Designing a minibinder for the carbamoyl-phosphate synthase small chain

The target, the carbamoyl-phosphate synthase small chain from Desulfovibrionaceae (possibly a single domain): MAADERAELQSLSRDELLDVFEGGLFELVTEGKEYSDLLEMTLALGIKSFMRDKLAGLDSEELIEMFLDSERVVVELVDYAAEQGLLDEE

The starting binder, 94 residues long: MLKLIKVLYRLAKAVRKRGGRNGYRRLLIFVLGVIDKAKKNAEDPLIRRVLKRLKKIRKSIVEILKNPNMSEEEAKKIMDKILEELAEIIKELE

The site is largely helical, with a hydrophobic patch (target Leu9, Leu12, Val20 and Phe67) among acidic residues such as Glu5, Glu8, Glu16 and Glu27. The binder meets it with its first two helices. All structures and outcomes here are computed, and none is measured. Every replacement is in the binder, and each trial builds on and is compared with the best design so far.

Trial 1. What do Gly23Pro and Leu32Gly do in helix 2? Gly23 grazes target Glu5, and Leu32 rests against target Gly24, Glu27 and Leu28.

Prediction: The modelled interface improves, and both are kept. Gly32 makes only light contact, while binder Arg18, Arg25 and Arg58 gain contacts with target Glu5, Glu71 and Glu27, respectively. Proline may steady the start of the helix, or glycine may let it settle closer.

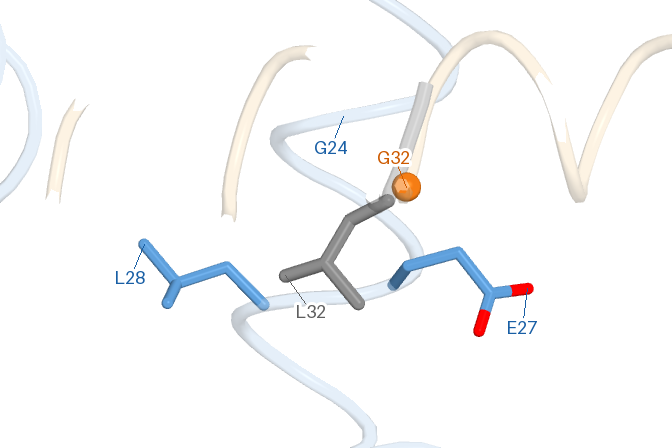
Leu32Gly near target Gly24, Glu27 and Leu28, with the old side chain gray, the new one orange and target residues blue. The close-ups each come from a single predicted structure, whose polar contacts are dashed; the text goes by what most predictions agree on, which may be fewer bonds.

Trial 2. How do Arg26Asn and Lys39Phe fare in helix 2? Arg26 forms a salt bridge with target Glu5, lies against target Phe67 and Leu68, and hydrogen-bonds to the latter's backbone. Lys39 pairs with target Glu27.

Prediction: Predicted affinity is far lower, and no reliable complex emerges. Removing two positive partners of an acidic surface is a likely cause.

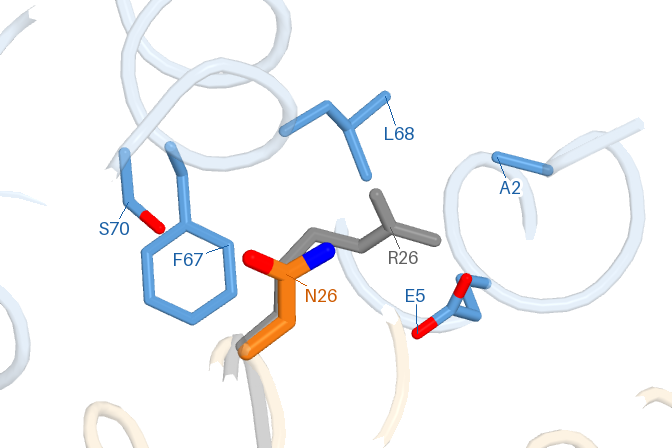
Arg26Asn, overlaid on the earlier pose, near target Glu5, Phe67 and Leu68.

Trial 3. What follows from Pro23Val and Leu28Ser? These helix 2 residues only brush target Glu5 and target Leu28, respectively.

Prediction: The calculation strongly disfavors the pair and cannot place the binder with confidence. Such faint contacts explain little, though proline may matter for helix shape.

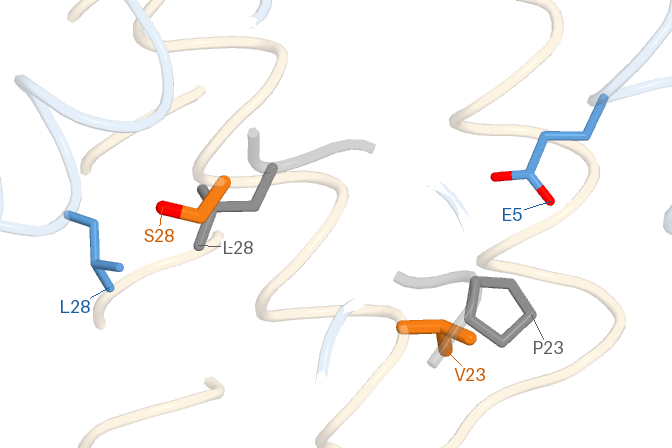
Pro23Val and Leu28Ser beside target Glu5 and Leu28.

Trial 4. What about Pro23Ala with Glu94Gln? Pro23 skims target Glu5, and the terminal Glu94 has no lasting target contact.

Prediction: Predicted affinity decreases sharply. Ala23 keeps the faint contact, but binder Leu4, Arg18 and Arg25 lose interactions with target Val20, Glu5 and Glu71. Proline may help position the helices, although it is not tested alone.

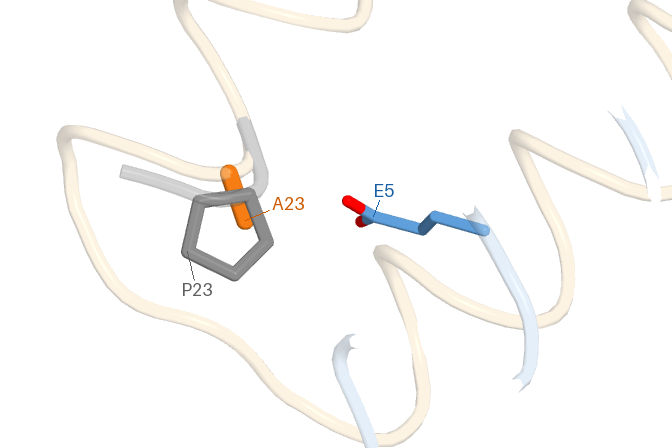
Pro23Ala beside target Glu5.

Trial 5. What happens with Arg26Ala and Leu28Phe? Arg26 engages target Glu5, Phe67 and Leu68, while binder Leu28 just reaches target Leu28.

Prediction: The pair is predicted to be very harmful, leaving no dependable binding arrangement. Alanine has neither arginine's charge nor its reach, which plausibly contributes.

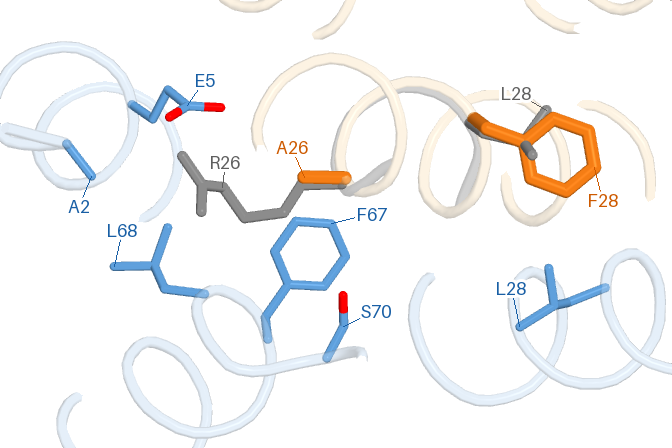
Arg26Ala and Leu28Phe, overlaid on the earlier pose, near target Glu5, Leu28, Phe67 and Leu68.

Trial 6. How does the design respond to Arg10Pro and Phe30His? Arg10 in helix 1 pairs with target Glu8, and Phe30 in helix 2 sits among target Leu9, Leu12, Val20 and Phe67.

Prediction: Predicted affinity is much lower, and the binder's placement is uncertain. Proline could disrupt the middle of helix 1, and polar histidine probably suits the hydrophobic patch poorly.

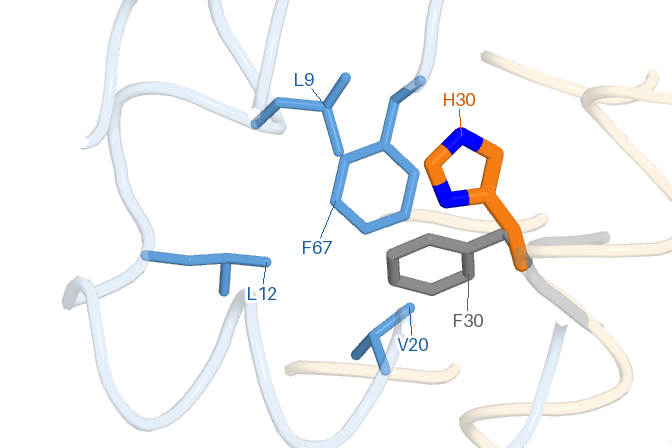
Phe30His among target Leu9, Leu12, Val20 and Phe67.

Trial 7. What is the effect of Lys3Phe and Gly32Lys? Lys3 in helix 1 forms a salt bridge with target Glu16, and Gly32 grazes target Gly23, Gly24 and Glu27.

Prediction: The variant is heavily disfavored by the calculation, which finds no convincing complex. Phenylalanine cannot keep the salt bridge, and lysine may crowd the close approach between helices.

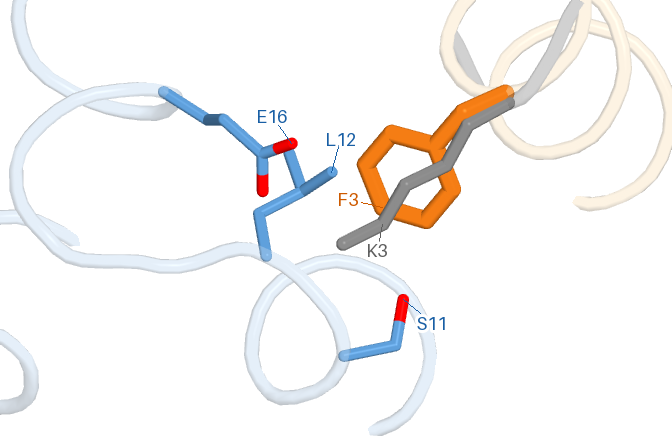
Lys3Phe, overlaid on the earlier pose, near target Ser11, Leu12 and Glu16.

Trial 8. What comes of Asp36Tyr and Glu72Arg? Asp36 in helix 2 touches target Gly23 near the like-charged target Glu27. Glu72 in helix 4 makes no steady target contact.

Prediction: Predicted affinity increases, and both carry forward. Tyr36 lies against target Gly23 and Phe26, although binder Arg25 stops leaning on target Glu71. Exchanging repulsion for aromatic packing is a likely benefit, and a more positive overall charge may also help.

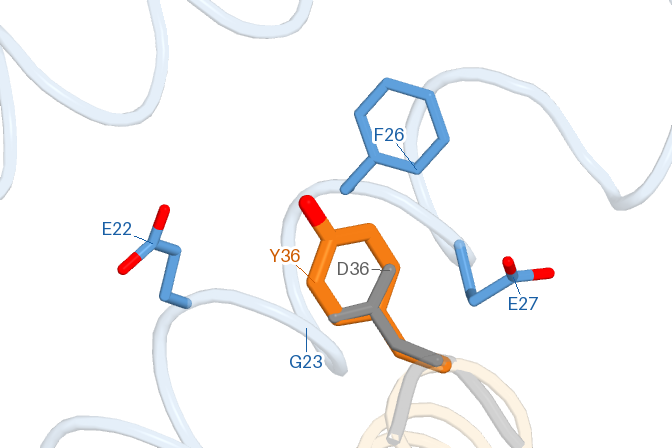
Asp36Tyr near target Gly23, Phe26 and Glu27.

Trial 9. How do Val15Ala and Arg18Ala fare in helix 1? Val15 brushes target Glu5. Arg18 contacts target Met1 and Ala2, hydrogen-bonding to the Met1 backbone.

Prediction: The pair is predicted to be harmless but brings no gain and is not kept. Neither alanine holds a contact, while binder Lys17 gains a salt bridge with target Asp4. These peripheral contacts seem replaceable.

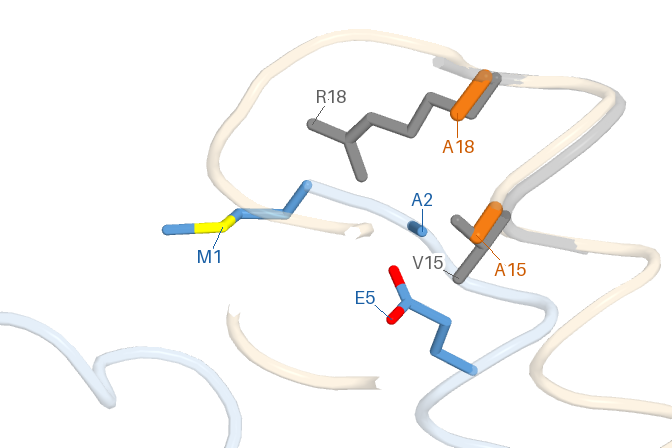
Arg18Ala and Val15Ala near target Met1, Ala2 and Glu5.

Trial 10. What do Phe30Met and Gly33Asn do in helix 2? Phe30 covers the hydrophobic patch, and Gly33 lightly meets target Val20, Gly23 and Gly24.

Prediction: The modelled interface deteriorates greatly. Met30 retains only target Val20, Asn33 presses on target Val20 and Gly23, and helix 1 loses packing at Lys3, Leu4 and Val7. Methionine may fill the patch poorly, or asparagine may wedge the helices apart.

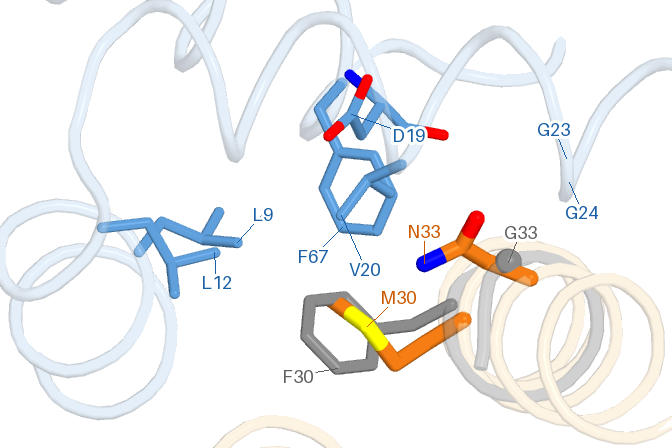
Phe30Met and Gly33Asn near target Leu9, Leu12, Val20, Gly23 and Phe67.

Trial 11. What about Leu11Pro with Arg26Tyr? Leu11 in helix 1 rests on target Glu5, Glu8 and Leu9, while Arg26 spans target Glu5, Phe67 and Leu68.

Prediction: Predicted affinity decreases steeply, with no trustworthy placement of the binder. Proline probably distorts helix 1, and tyrosine cannot supply arginine's salt bridge.

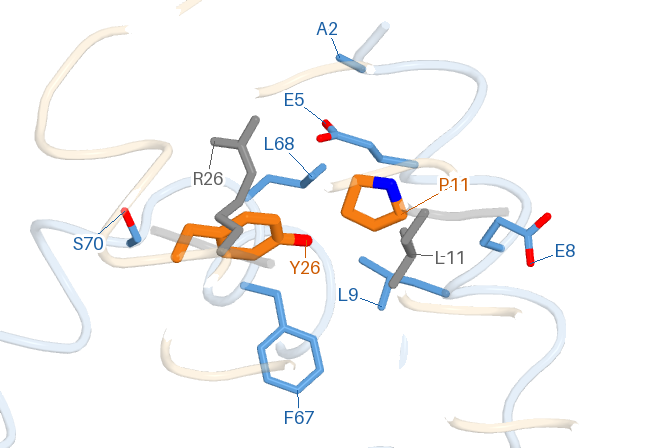
Arg26Tyr and Leu11Pro near target Glu5, Glu8, Leu9, Phe67 and Leu68.

Trial 12. What follows from Leu4Ala and Tyr36Phe? Leu4 in helix 1 contacts target Val20, and Tyr36 contacts target Gly23 and Phe26.

Prediction: The calculation strongly disfavors this combination. Ala4 loses touch with the target, while Phe36 keeps tyrosine's packing partners. The missing leucine contact or the missing hydroxyl could matter, and the contacts do not settle which.

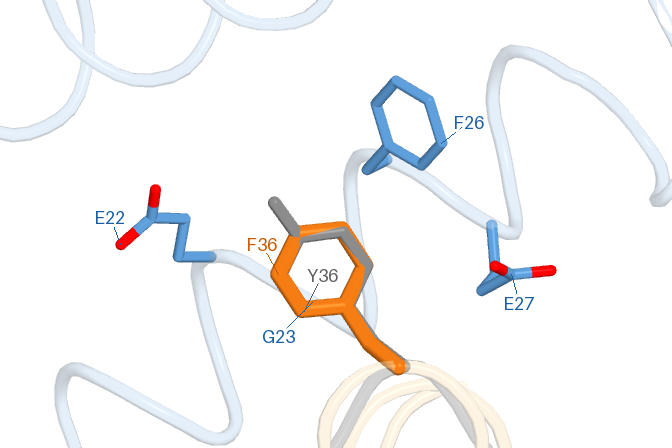
Tyr36Phe near target Glu22, Gly23, Phe26 and Glu27.

Trial 13. How does the design respond to Arg10Phe and Leu28Ile? Arg10 lies along target Glu8 in a salt bridge, and binder Leu28 skims target Leu28.

Prediction: Predicted affinity is about unchanged, and the best design so far stands. Phe10 still lies against target Glu8, Ile28 stays in light contact, and binder Arg21 pairs with target Glu71. The lost salt bridge appears dispensable or compensated.

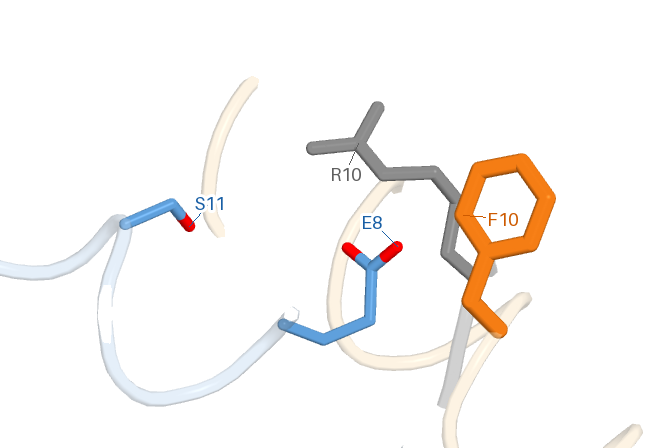
Arg10Phe beside target Glu8 and Ser11.

Trial 14. What happens with Ala14Ile and Leu28Gln? Ala14 in helix 1 touches target Asp4, and binder Leu28 grazes target Leu28.

Prediction: The pair is predicted to be helpful and is retained. Ile14 reaches both Asp4 and Glu5 of the target, Gln28 remains marginal, and binder Arg21 and Arg25 gain contacts with target Glu71. Isoleucine may fill spare room at the rim, though glutamine could share the credit.

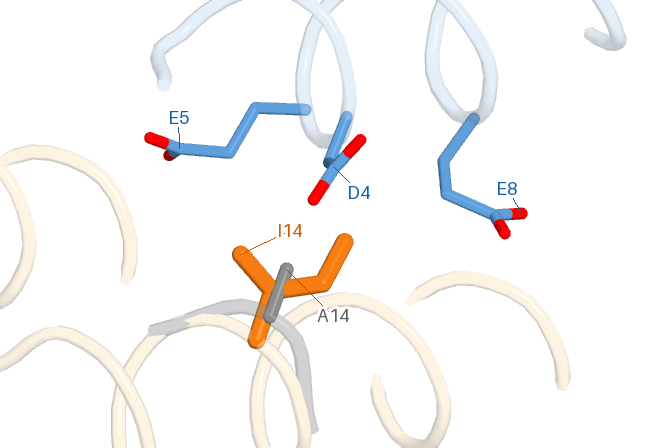
Ala14Ile near target Asp4, Glu5 and Glu8.

Trial 15. What is the effect of Val15Asp and Gly32Asn? Val15 just reaches target Glu5, and Gly32 brushes target Gly23, Gly24 and Glu27.

Prediction: The modelled interface deteriorates markedly. Asp15 puts a negative charge beside target Glu5. Asn32 presses on target Gly24 and Glu27, and binder Ile35 loses its packing against that glutamate. Repulsion and crowding are both plausible causes.

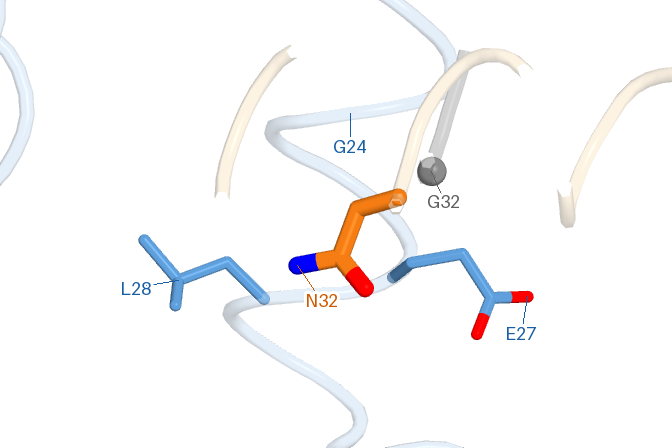
Gly32Asn near target Gly24, Glu27 and Leu28.

Trial 16. What comes of Arg10Phe, Phe30Met and Gly33Ala? Arg10 pairs with target Glu8, Phe30 occupies the hydrophobic patch, and Gly33 skims target Val20, Gly23 and Gly24.

Prediction: Predicted affinity is far lower. Phe10 stays against target Glu8, and Ala33 meets target Val20 and Gly23. Met30 keeps target Val20 and Phe67 but misses Leu9 and Leu12. Since Arg10Phe is tolerated in trial 13, the lost ring at 30 or added bulk at 33 is the likelier cause.

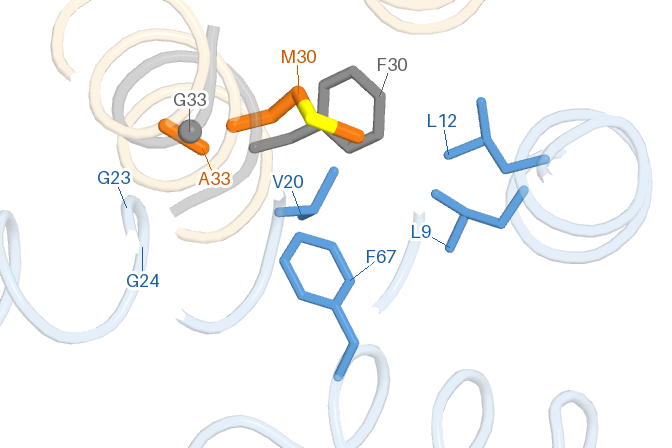
Phe30Met and Gly33Ala near target Leu9, Leu12, Val20, Gly23 and Phe67.

Trial 17. How do Arg18Leu, Asn22Ile and Arg25Ala fare? Arg18 rests on target Met1. Early in helix 2, Asn22 grazes target Glu71, and Arg25 forms a salt bridge with it.

Prediction: Together they are predicted to be very harmful. Leu18 still meets target Met1 and Ile22 still grazes target Glu71, but the salt bridges from binder positions 21 and 25 vanish. Reduced charge pairing may contribute, as may isoleucine's fit at the helix start.

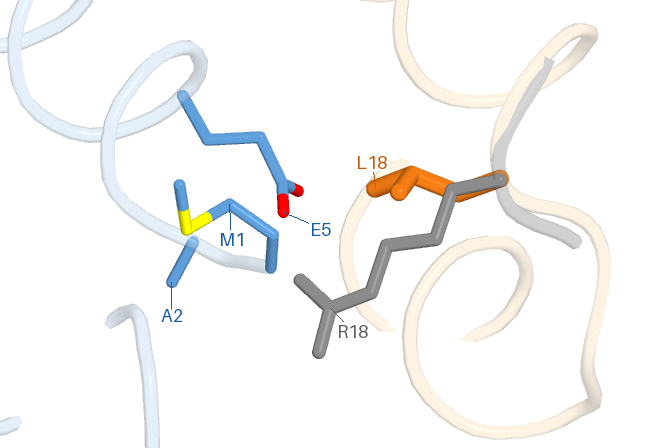
Arg18Leu near target Met1, Ala2 and Glu5.

Trial 18. What do Leu4Glu, Asn22Pro and Ile57Val do? Leu4 lies against target Leu12 and Val20, Asn22 brushes target Glu71, and Ile57 in helix 3 has no lasting target contact.

Prediction: The calculation favors the set, and all three are kept. Glu4 sits near the like-charged target Glu16, Pro22 stays in faint contact, and Val57 makes none. Binder Ile29 gains packing against target Leu28, while binder Arg25 loses its salt bridge. These contacts hardly explain the gain; proline may stabilize the start of helix 2.

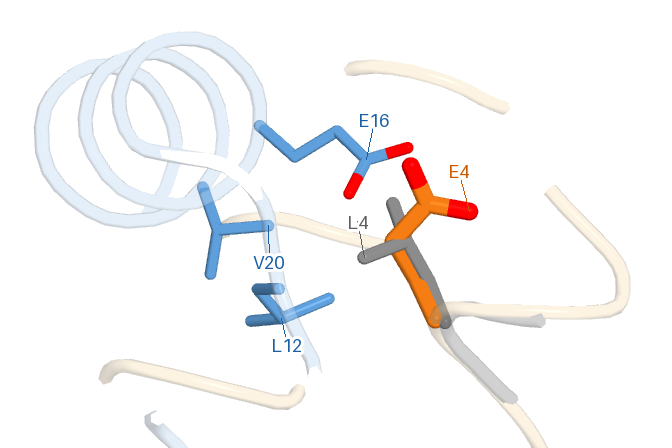
Leu4Glu near target Leu12, Glu16 and Val20.

The overall best design comes from trial 18, and its modelled interface is confident and far better than the starting one. It carries Leu4Glu, Ala14Ile, Asn22Pro, Gly23Pro, Leu28Gln, Leu32Gly, Asp36Tyr, Ile57Val and Glu72Arg.

Its sequence: MLKEIKVLYRLAKIVRKRGGRPPYRRLQIFVGGVIYKAKKNAEDPLIRRVLKRLKKVRKSIVEILKNPNMSREEAKKIMDKILEELAEIIKELE

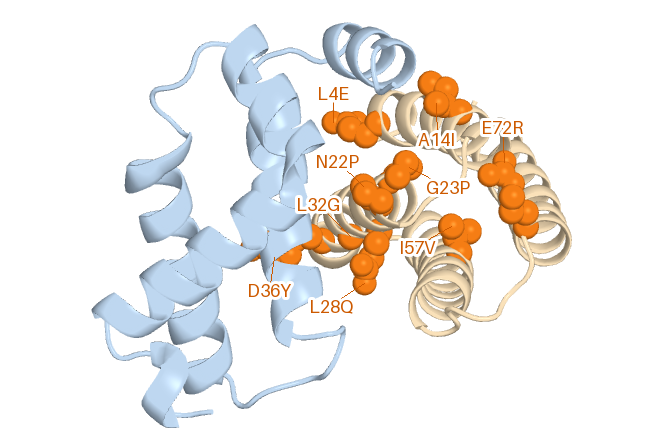
The final complex, with the target pale blue, the binder pale orange and side chains that differ from the start as orange spheres.

Because replacements come in groups, advice on single positions is inferred. The predictions favor a binder anchored by Phe30 in the hydrophobic patch and by Arg26 between target Glu5, Phe67 and Leu68. Around these, they favor tyrosine at 36 against target Phe26, aliphatic side chains at 7, 11 and 14, and positive residues facing target Glu16, Glu27 and Glu71. Helix 2 does best with prolines at 22 and 23 and glycines at 32 and 33, while binder positions 10, 18 and 28 allow some variety. The predictions disfavor designs that replace Arg26, Phe30 or Pro23, add bulk at 32 or 33, put an acid at 15, or insert proline in the middle of helix 1.